The target is the bromodomain of the SAGA complex subunit SPT7 from Saccharomyces cerevisiae.

Target sequence: IGQEELYEACEKVVLELRNYTEHSTPFLNKVSKREAPNYHQIIKKSMDLNTVLKKLKSFQYDSKQEFVDDIMLIWKNCLTYNSDPSHFLRGHAIAMQKKSLQLIRMI

Starting antibody Fv, numbered sequentially along each chain: VH: QVQLQQSGPRLVRPSQTLSLTCAISGDSVSSTSAIWSWIRQSPSRGLEWLGRTYYKSSWRNDYAVSVKSRITVNPDTSRNQFTLQLNSVTPEDTALYYCARFPVDPDTGIELYFDYWGQGTLVTVSS VL: QSALTQPASVSGSPGQSITISCTGTSSDVRVVEFVNWYQQHPDKAPKVLLYEVSKRPSGVSSRFSGSKSGNTASLTISGLQAEDQADYHCSSRVSRSSWVFGGGTKLTVL

This is the structural model for those sequences.
């Protein structure tokens, strides 16, 4: 698969994830200090859908695996930070994780 | 504070190899949060990125298409420096050469901008 | 020929605002998606003013602002000062191994 073809496939995946708005809205942007002042005490590397798109569009992914790792990191971070099983964001993260696994198979 | 100090010859004969060194203080050439680049500047072509070296699980290089057949950029961890070698130079390689640091955001991995530059070395390629 | 085109020179008087353009020469709008701007005084290395079109690193004056529209990025300098007299370069990454710079713009403060 060529580099431009890989770029287009990854772009389609991240855009479809953004457009899954029932669940994607909390994950569009970087977690802010105002929302979670202690976030980086718990999460070593943050990620969000718009940051993934920025890295893709600025040619910062060396492989499919690097792209996929960043996508899956978004959901892992949410589940790690919001460890209370009843936290409402966990359901959104699980839905996004399932959608991500379906979409990345098409790359 | 990060400083980049360049050294190397200022006159190189056509067909020879141009070799420059960039010594780093205030940071490590093996830092996973930095990318080390060479950029040159001439009146006819302006600023021109040449290539980079960086550590990401292993040492990696990227080179500009225009010079990739002639260029090598190498780290030297024992001396905390990195080098440029440009083979088979012609007078069109006459330029002001800079080394520069390109930081990587340790949180997101986003590559940012060239934040620290060496002082510049004017290299003339002439017989 | 650079993938990014800048005017060769611009001028302004102290206190005025000026704008320097940076236009992609191809229809691929990715060329200006994440433009950086560098200031270069004579005999000095470039210094970053803006990254990702409009973001300012710490220590850069708020007089410097950036925007893009279509295939053109713009650097605006408000409250022009004598020390702003310098060369200005836009820059973008256009592939994994290809960074491009505009030809540079000489700003003269009259």
């Amino acid at each position: 698969i060529g580099q431009e073809e890989l770029y287009e496939a990854c772009e389609k995946v991240v855009l479809e994830l953004r457009n899954y708005t029932e669940h994607s809205t909390p994950f569009l942007n970087k977690v802010s200090k105002r929302e979670a002042p202690n976030y980086h005490q718990i999460i070593k590397k943050s990620m969000d859908l718009n940051t993934v798109l920025k890295k893709l569009k600025s040619f910062q992914y060396d492989s499919k695996q690097e792209f996929v790792d960043d996508i899956m990191l978004i959901w892992k971070n949410c589940l790690t930070y919001n460890s209370d099983p009843s936290h409402f964001l966990r359901g959104h993260a699980i839905a996004m994780q399932k959608k991500s696994l379906q979409l990345i198979r098409m790359i | 504070q990060v400083q980049l100090q360049q050294s190397g010859p200022r006159l190189v004969r056509p067909s020879q190899t141009l070799s420059l060194t960039c010594a780093i203080s205030g940071d490590s050439v093996s830092s996973t949060s930095a990318i080390w680049s060479w950029i040159r500047q001439s009146p006819s072509r302006g600023l021109e990125w040449l290539g980079r070296t960086y550590y990401k699980s292993s040492w990696r290089n990227d080179y500009a298409v225009s010079v990739k057949s002639r260029i090598t950029v190498n780290p030297d961890t024992s001396r905390n420096q990195f080098t440029l070698q440009l083979n088979s130079v012609t007078p069109e390689d006459t330029a002001l050469y800079y080394c520069a640091r390109f930081p990587v955001d340790p949180d997101t991995g986003i590559e940012l901008y060239f934040d620290y530059w060496g002082q510049g070395t004017l290299v003339t390629v002439s017989s | 020929q650079s993938a990014l085109t800048q005017p060769a020179s611009v001028s302004g008087s102290p206190g005025q605002s000026i704008t320097i353009s940076c236009t992609g020469t191809s229809s691929d709008v990715r060329v200006v998606e994440f433009v950086n701007w560098y200031q270069q005084h004579p005999d000095k290395a470039p210094k970053v003013l803006l990254y990702e079109v409009s973001k300012r690193p710490s220590g850069v004056s708020s007089r410097f602002s950036g925007s893009k529209s279509g295939n053109t990025a713009s650097l605006t300098i408000s409250g022009l000062q004598a020390e702003d007299q310098a060369d200005y370069h836009c820059s973008s990454r256009v592939s994994r191994s290809s960074w491009v710079f505009g030809g540079g713009t000489k700003l003269t403060v009259l």

All structures here are modelled, and the effects on binding are predicted from them, not measured.

## Mutant 1

What does VL R30K+V94I do to the starting design?

Predicted affinity holds steady, so the starting design remains the parent, the best so far. VL R30 forms a salt bridge with target E4 and lies against Y7 and F59. Lysine instead pairs with target E11, near the like-charged K57, so gains and losses may cancel. VL residue 94 only grazes target F59 either way.

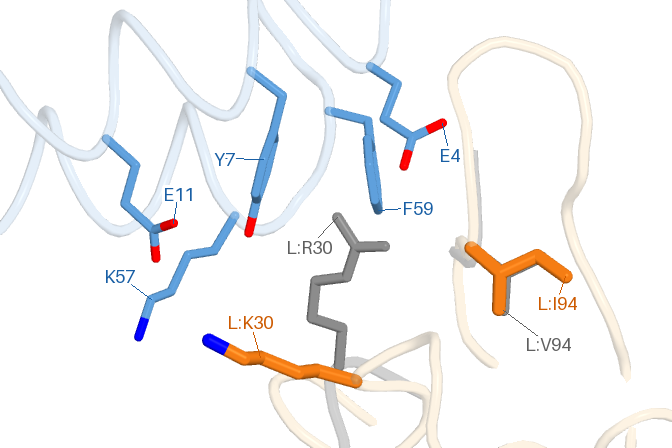
VL R30K+V94I near target E4, Y7, E11, K57 and F59, with old side chains gray, new ones orange and target residues blue. Throughout, dashed lines are the polar contacts of just the one model drawn; the text follows the consensus of the predictions, so the two can differ.

## Mutant 2

How does VH A34S + VL S95R fare?

Predicted binding is essentially unchanged, and the parent stays. Both sites are peripheral: VH residue 34 makes no lasting target contact, and VL R95 merely brushes target Q3 and F59, much as serine brushes F59.

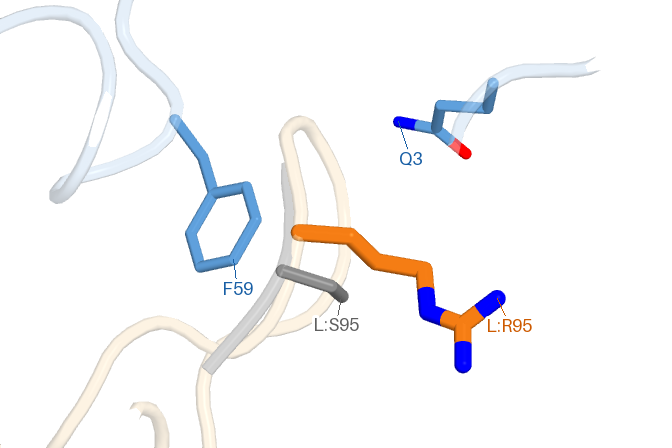
VL S95R beside target Q3 and F59.

## Mutant 3

What comes of VL E33M+S97E+W99L?

It is predicted to improve binding and becomes the parent. VL residue 33 trades a salt bridge with target K57 for packing against that helix residue, plausibly because methionine suits lysine's hydrocarbon stem. VL residues 97 and 99 have no steady target contact before or after, but could contribute through loop shape.

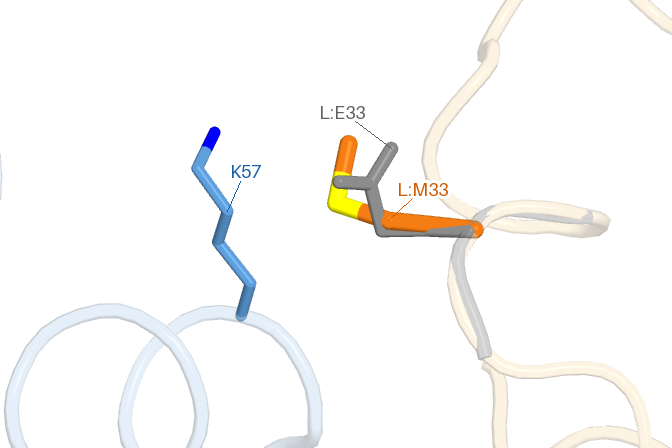
VL E33M beside target K57.

## Mutant 4

What happens with VH D105W+T108N+E111N?

Predicted affinity falls sharply, and the edits are dropped. VH N108 and N111 preserve contacts with target T51, K55 and Q60, while VH W105 finds no partner. However, the unedited VH D107 loses its hold on target H40 and a hydrogen bond to the S46 backbone, suggesting that CDR-H3 sits less well.

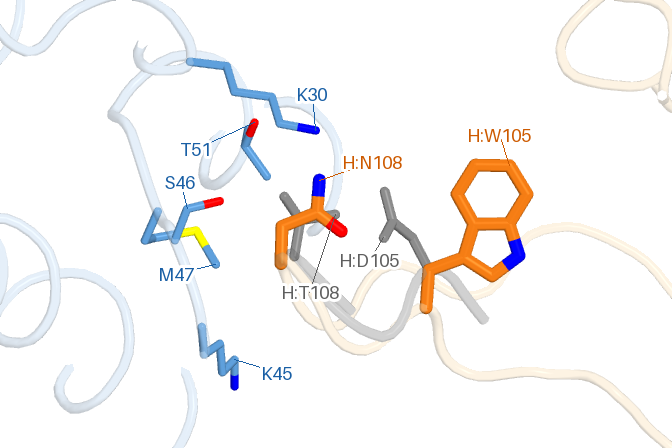
VH D105W+T108N near target K30, K45, S46 and T51.

## Mutant 5

Does VH R60N+P106Q + VL R30E make a difference?

Predicted affinity barely moves, so the parent stands. VH N60 gives up salt bridges to target D62 and E66, though VH K56 picks up D62. VL E30 leaves target E4, Y7 and F59 to pair with K57, near the like-charged E11. VH residue 106 still only skims target K45. The new pairings may offset the losses.

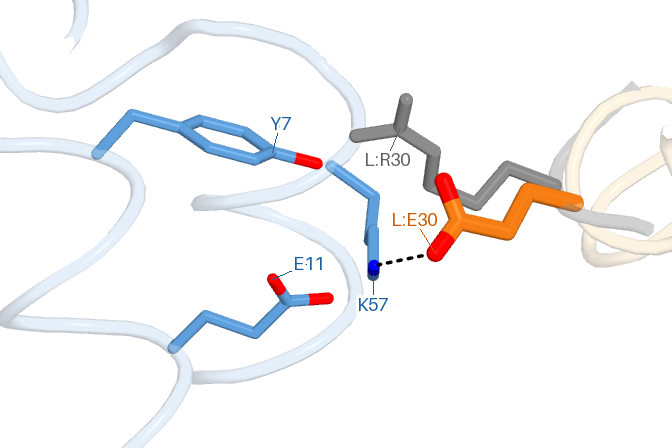
VL R30E near target Y7, E11 and K57, with the parent overlaid on the new pose.

## Mutant 6

What is the effect of VL F34Q+R93D+R96N?

It is predicted to impair binding severely and is discarded. In the parent, VL F34 rests against target K54, K57 and S58, VL R93 meets target F59, and VL R96 pairs with target D62. Removing a ring and two positive charges may strip too much support, but the mutant cannot be placed reliably, so its contacts are unknown.

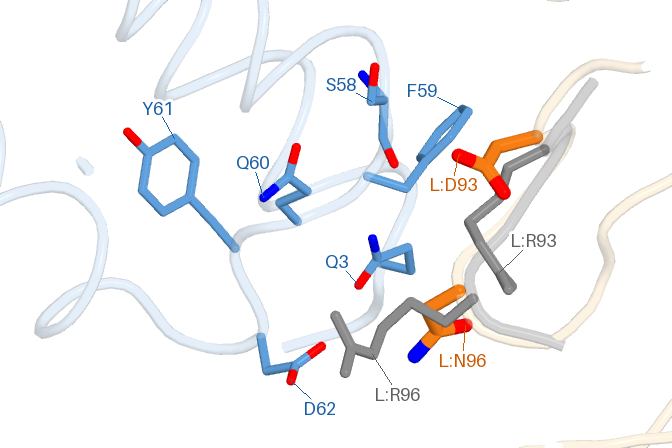
VL R93D+R96N with target Q3, F59 and D62.

## Mutant 7

Where does VH F102G + VL M33D lead?

Predicted affinity falls, and the parent is kept. The short VL D33 hardly reaches target K57, where methionine packs. VH residue 102 has no stable target contact, but glycine could loosen its loop. Elsewhere, both salt bridges to target E66 and a hydrogen bond to H40 disappear. Either edit could be responsible.

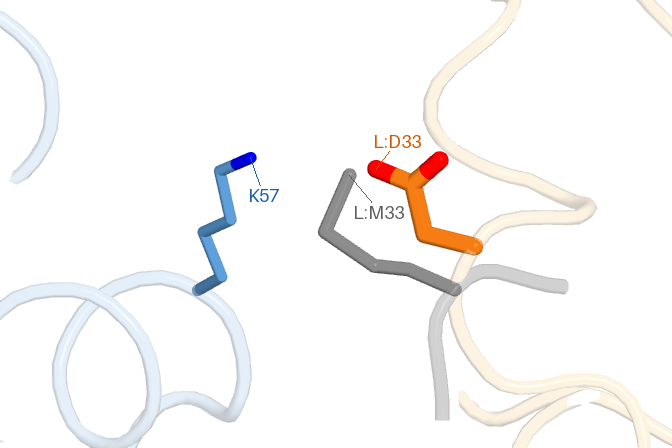
VL M33D beside target K57.

## Mutant 8

How does VH D107N + VL R96L compare with the parent?

The pair is predicted to diminish binding greatly and is rejected. VH D107 forms a salt bridge with target K30 and hydrogen bonds with H40 and S46. Asparagine, similar in size but neutral, keeps only the backbone bond to S46. VL L96 still touches target D62 but cannot pair with its charge. Both lost charges probably matter.

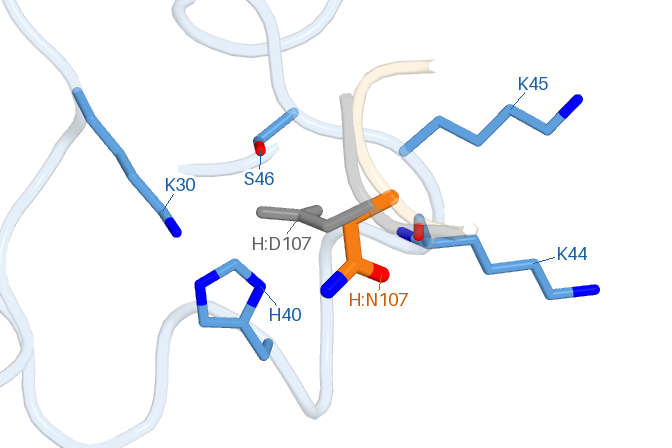
VH D107N near target K30, H40 and S46.

## Mutant 9

What about VH T108P+G109N + VL F34V?

Predicted affinity falls steeply, so the parent remains. VH T108 normally contacts target T51 and K55, VH G109 grazes target K55 and Q60, and VL F34 covers target K54, K57 and S58. Adding proline and removing glycine may distort CDR-H3, while valine offers less surface. No dependable pose emerges to check this.

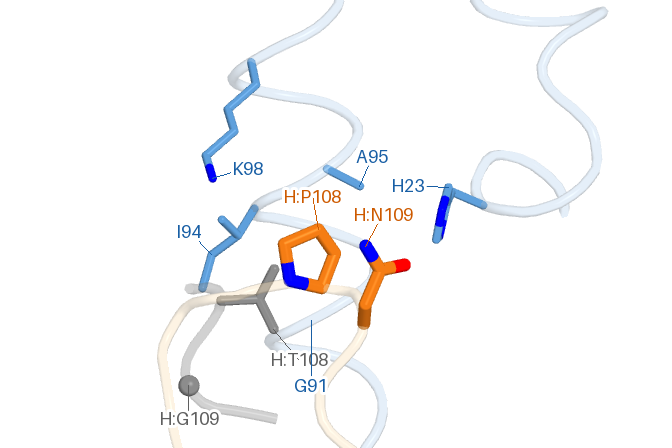
VH T108P+G109N with target H23, G91, I94, A95 and K98, the parent overlaid on the new pose.

## Mutant 10

What does VH P106D+D107T do?

It is predicted to impair binding and is set aside. VH D106 gains a backbone hydrogen bond to target K45, which proline only brushes. But VH T107, like asparagine earlier, retains just the backbone bond to target S46. An acid one position earlier apparently cannot replace the aspartate reaching target K30 and H40.

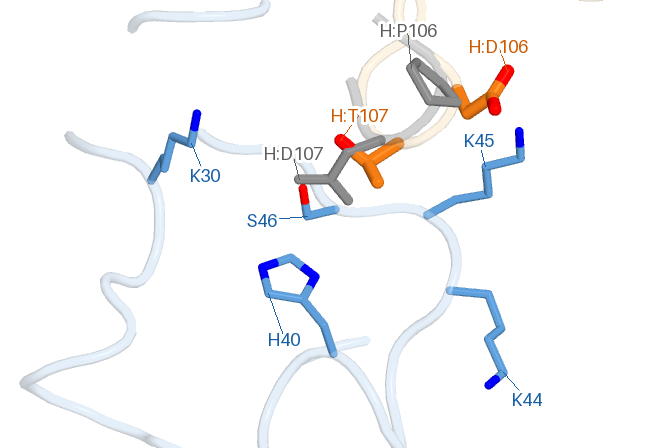
VH P106D+D107T near target K30, H40, K45 and S46.

## Mutant 11

How does VH G109D + VL V94I turn out?

Predicted affinity falls, and neither edit is kept. Where glycine makes little contact, VH D109 adds a salt bridge to target K45 and a backbone hydrogen bond to Q60. VL I94 stays marginal. Meanwhile VH R60 loses its bridge to target D62 and VH D107 its packing on target S46, costs that may outweigh the gains.

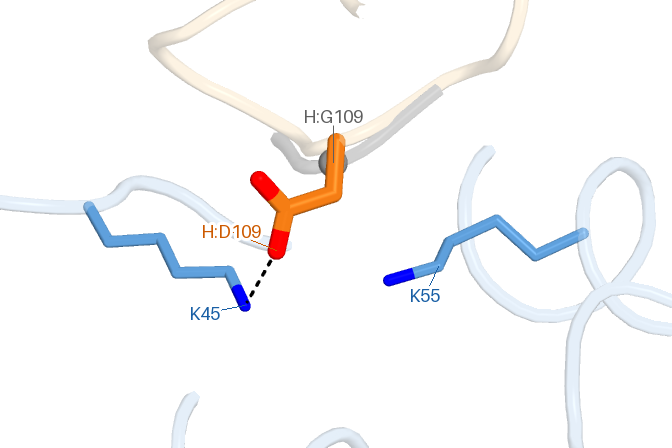
VH G109D near target K45 and K55.

## Mutant 12

What does VL R30K+V94I do on the current parent?

This time predicted affinity rises, making it the new parent. VL K30 keeps arginine's packing on target Y7 but releases E4 and F59, and VL I94 still only grazes F59. VH G109 gains a backbone hydrogen bond to target Q60. These contacts do not clearly explain the gain, but the contrast with mutant 1 suggests that the surrounding sequence matters.

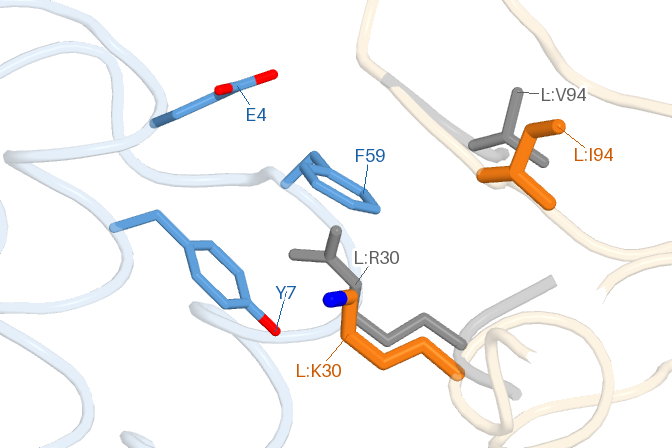
VL R30K+V94I near target E4, Y7 and F59.

## Mutant 13

What follows from VH P103G + VL V32I?

The pair is predicted to boost binding and is carried forward. Neither position steadily touches the target before or after, so contacts offer no explanation. A subtle adjustment of CDR-H3 or CDR-L1 is possible.

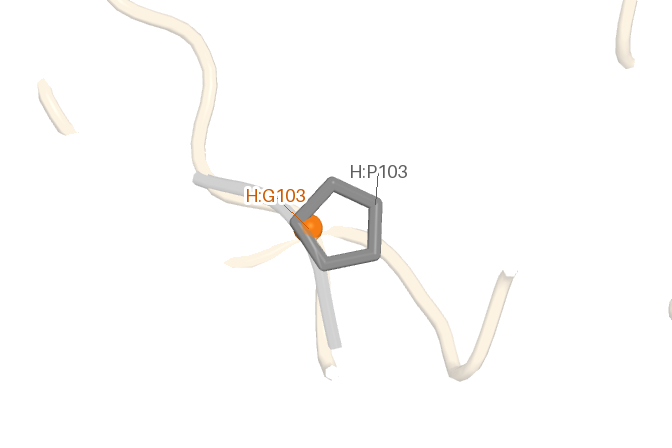
VH P103G, with no target residue close enough to draw.

## Mutant 14

How does VH V104T + VL K30R+E97N perform?

It is predicted to diminish binding, leaving the parent in place. Where lysine now barely reaches target Y7, VL R30 regains the E4 salt bridge and packing on Y7 and F59. The other two sites remain without steady contacts, and VH T108 loses packing on target S46. Richer contacts at one position need not improve the whole.

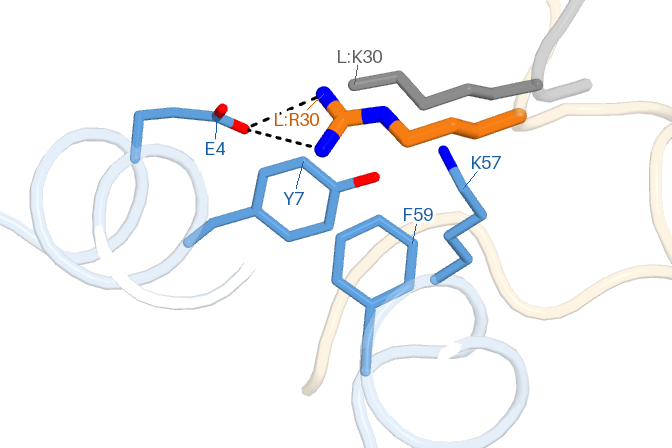
VL K30R near target E4, Y7, K57 and F59.

## Mutant 15

What results from VH I110S + VL F34D?

Predicted affinity falls, so both edits are dropped. VH I110 lies against target T51, K54 and K55, and VL F34 against target K54 and K57. Their replacements instead hydrogen-bond to target K54 and S58, respectively. Despite its charge, this lysine-rich helix seems to favor bulky nonpolar partners.

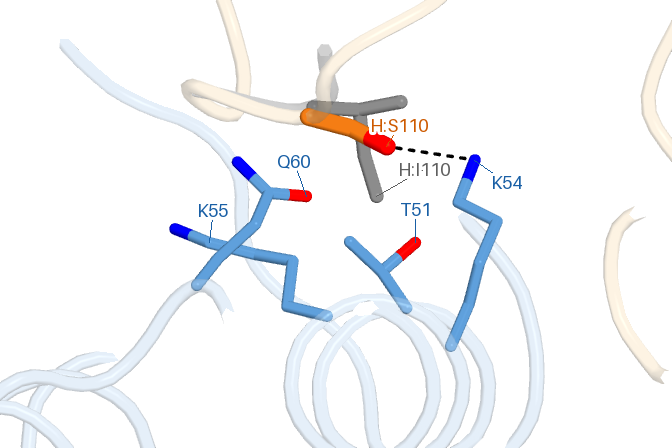
VH I110S near target T51, K54, K55 and Q60.

## Mutant 16

Does VL K30R+M33Y shift anything?

Predicted binding stays about level, and the parent is retained. VL R30 again engages target E4 and Y7, without evident benefit. VL Y33 leans on target K57 as methionine does, suggesting that either large side chain can serve.

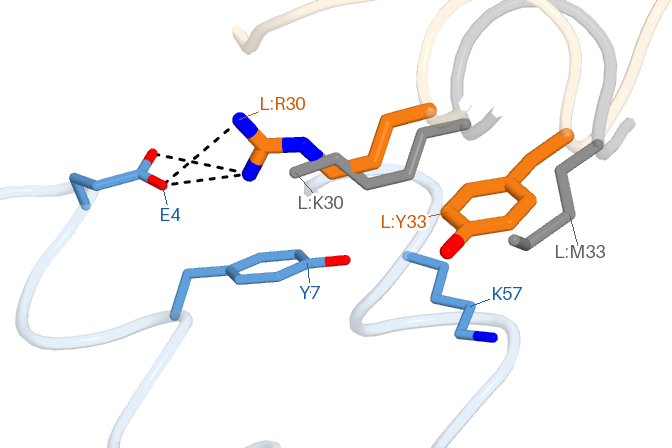
VL K30R+M33Y near target E4, Y7 and K57.

## Mutant 17

What happens with VH R60N + VL R96N?

It is predicted to impair binding heavily and is not adopted. Both parent arginines form salt bridges with target D62, and VH R60 also pairs with target E66. The mutant's placement is too uncertain to assign contacts. Since mutant 5 tolerates VH R60N, the cause may be losing VL R96, or both charges together.

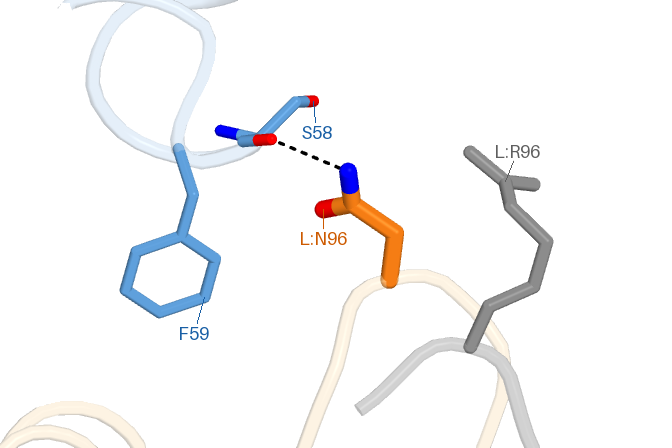
VL R96N near target S58 and F59, with the parent overlaid on the new pose.

## The resulting design

Mutant 13 is the overall best, with predicted affinity far above the start. It carries VH P103G + VL R30K+V32I+E33M+V94I+S97E+W99L.

Final sequence: VH: QVQLQQSGPRLVRPSQTLSLTCAISGDSVSSTSAIWSWIRQSPSRGLEWLGRTYYKSSWRNDYAVSVKSRITVNPDTSRNQFTLQLNSVTPEDTALYYCARFGVDPDTGIELYFDYWGQGTLVTVSS VL: QSALTQPASVSGSPGQSITISCTGTSSDVKVIMFVNWYQQHPDKAPKVLLYEVSKRPSGVSSRFSGSKSGNTASLTISGLQAEDQADYHCSSRISRESLVFGGGTKLTVL

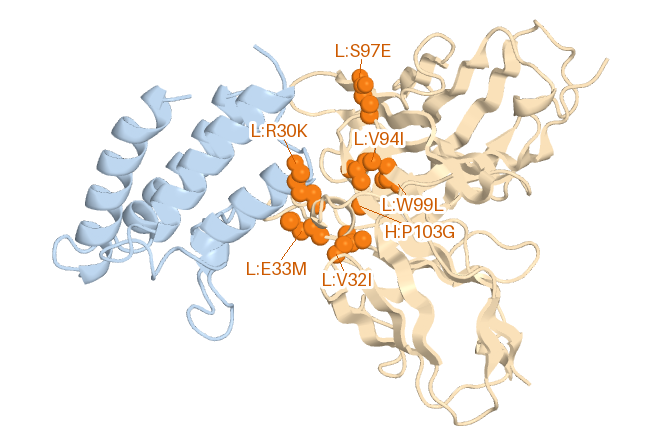
The final complex, with the target pale blue, the binder pale orange and side chains changed from the start as orange spheres.

## What does this target want from a binder?

The predictions favor aspartate at VH 107, facing target K30, H40 and S46. They also favor positive side chains near target D62 and E66, especially VL R96, supported by VH K56 and R60. Along the target helix from T51 to K57, they prefer substantial packing groups: VH I110, VL F34, and methionine or tyrosine at VL 33.

Because the edits come in groups, these preferences are inferences. The predictions argue against neutralizing VH D107 or VL R96, shrinking the side chains that cover the helix, or replacing VH T108 and G109, even when a new salt bridge results.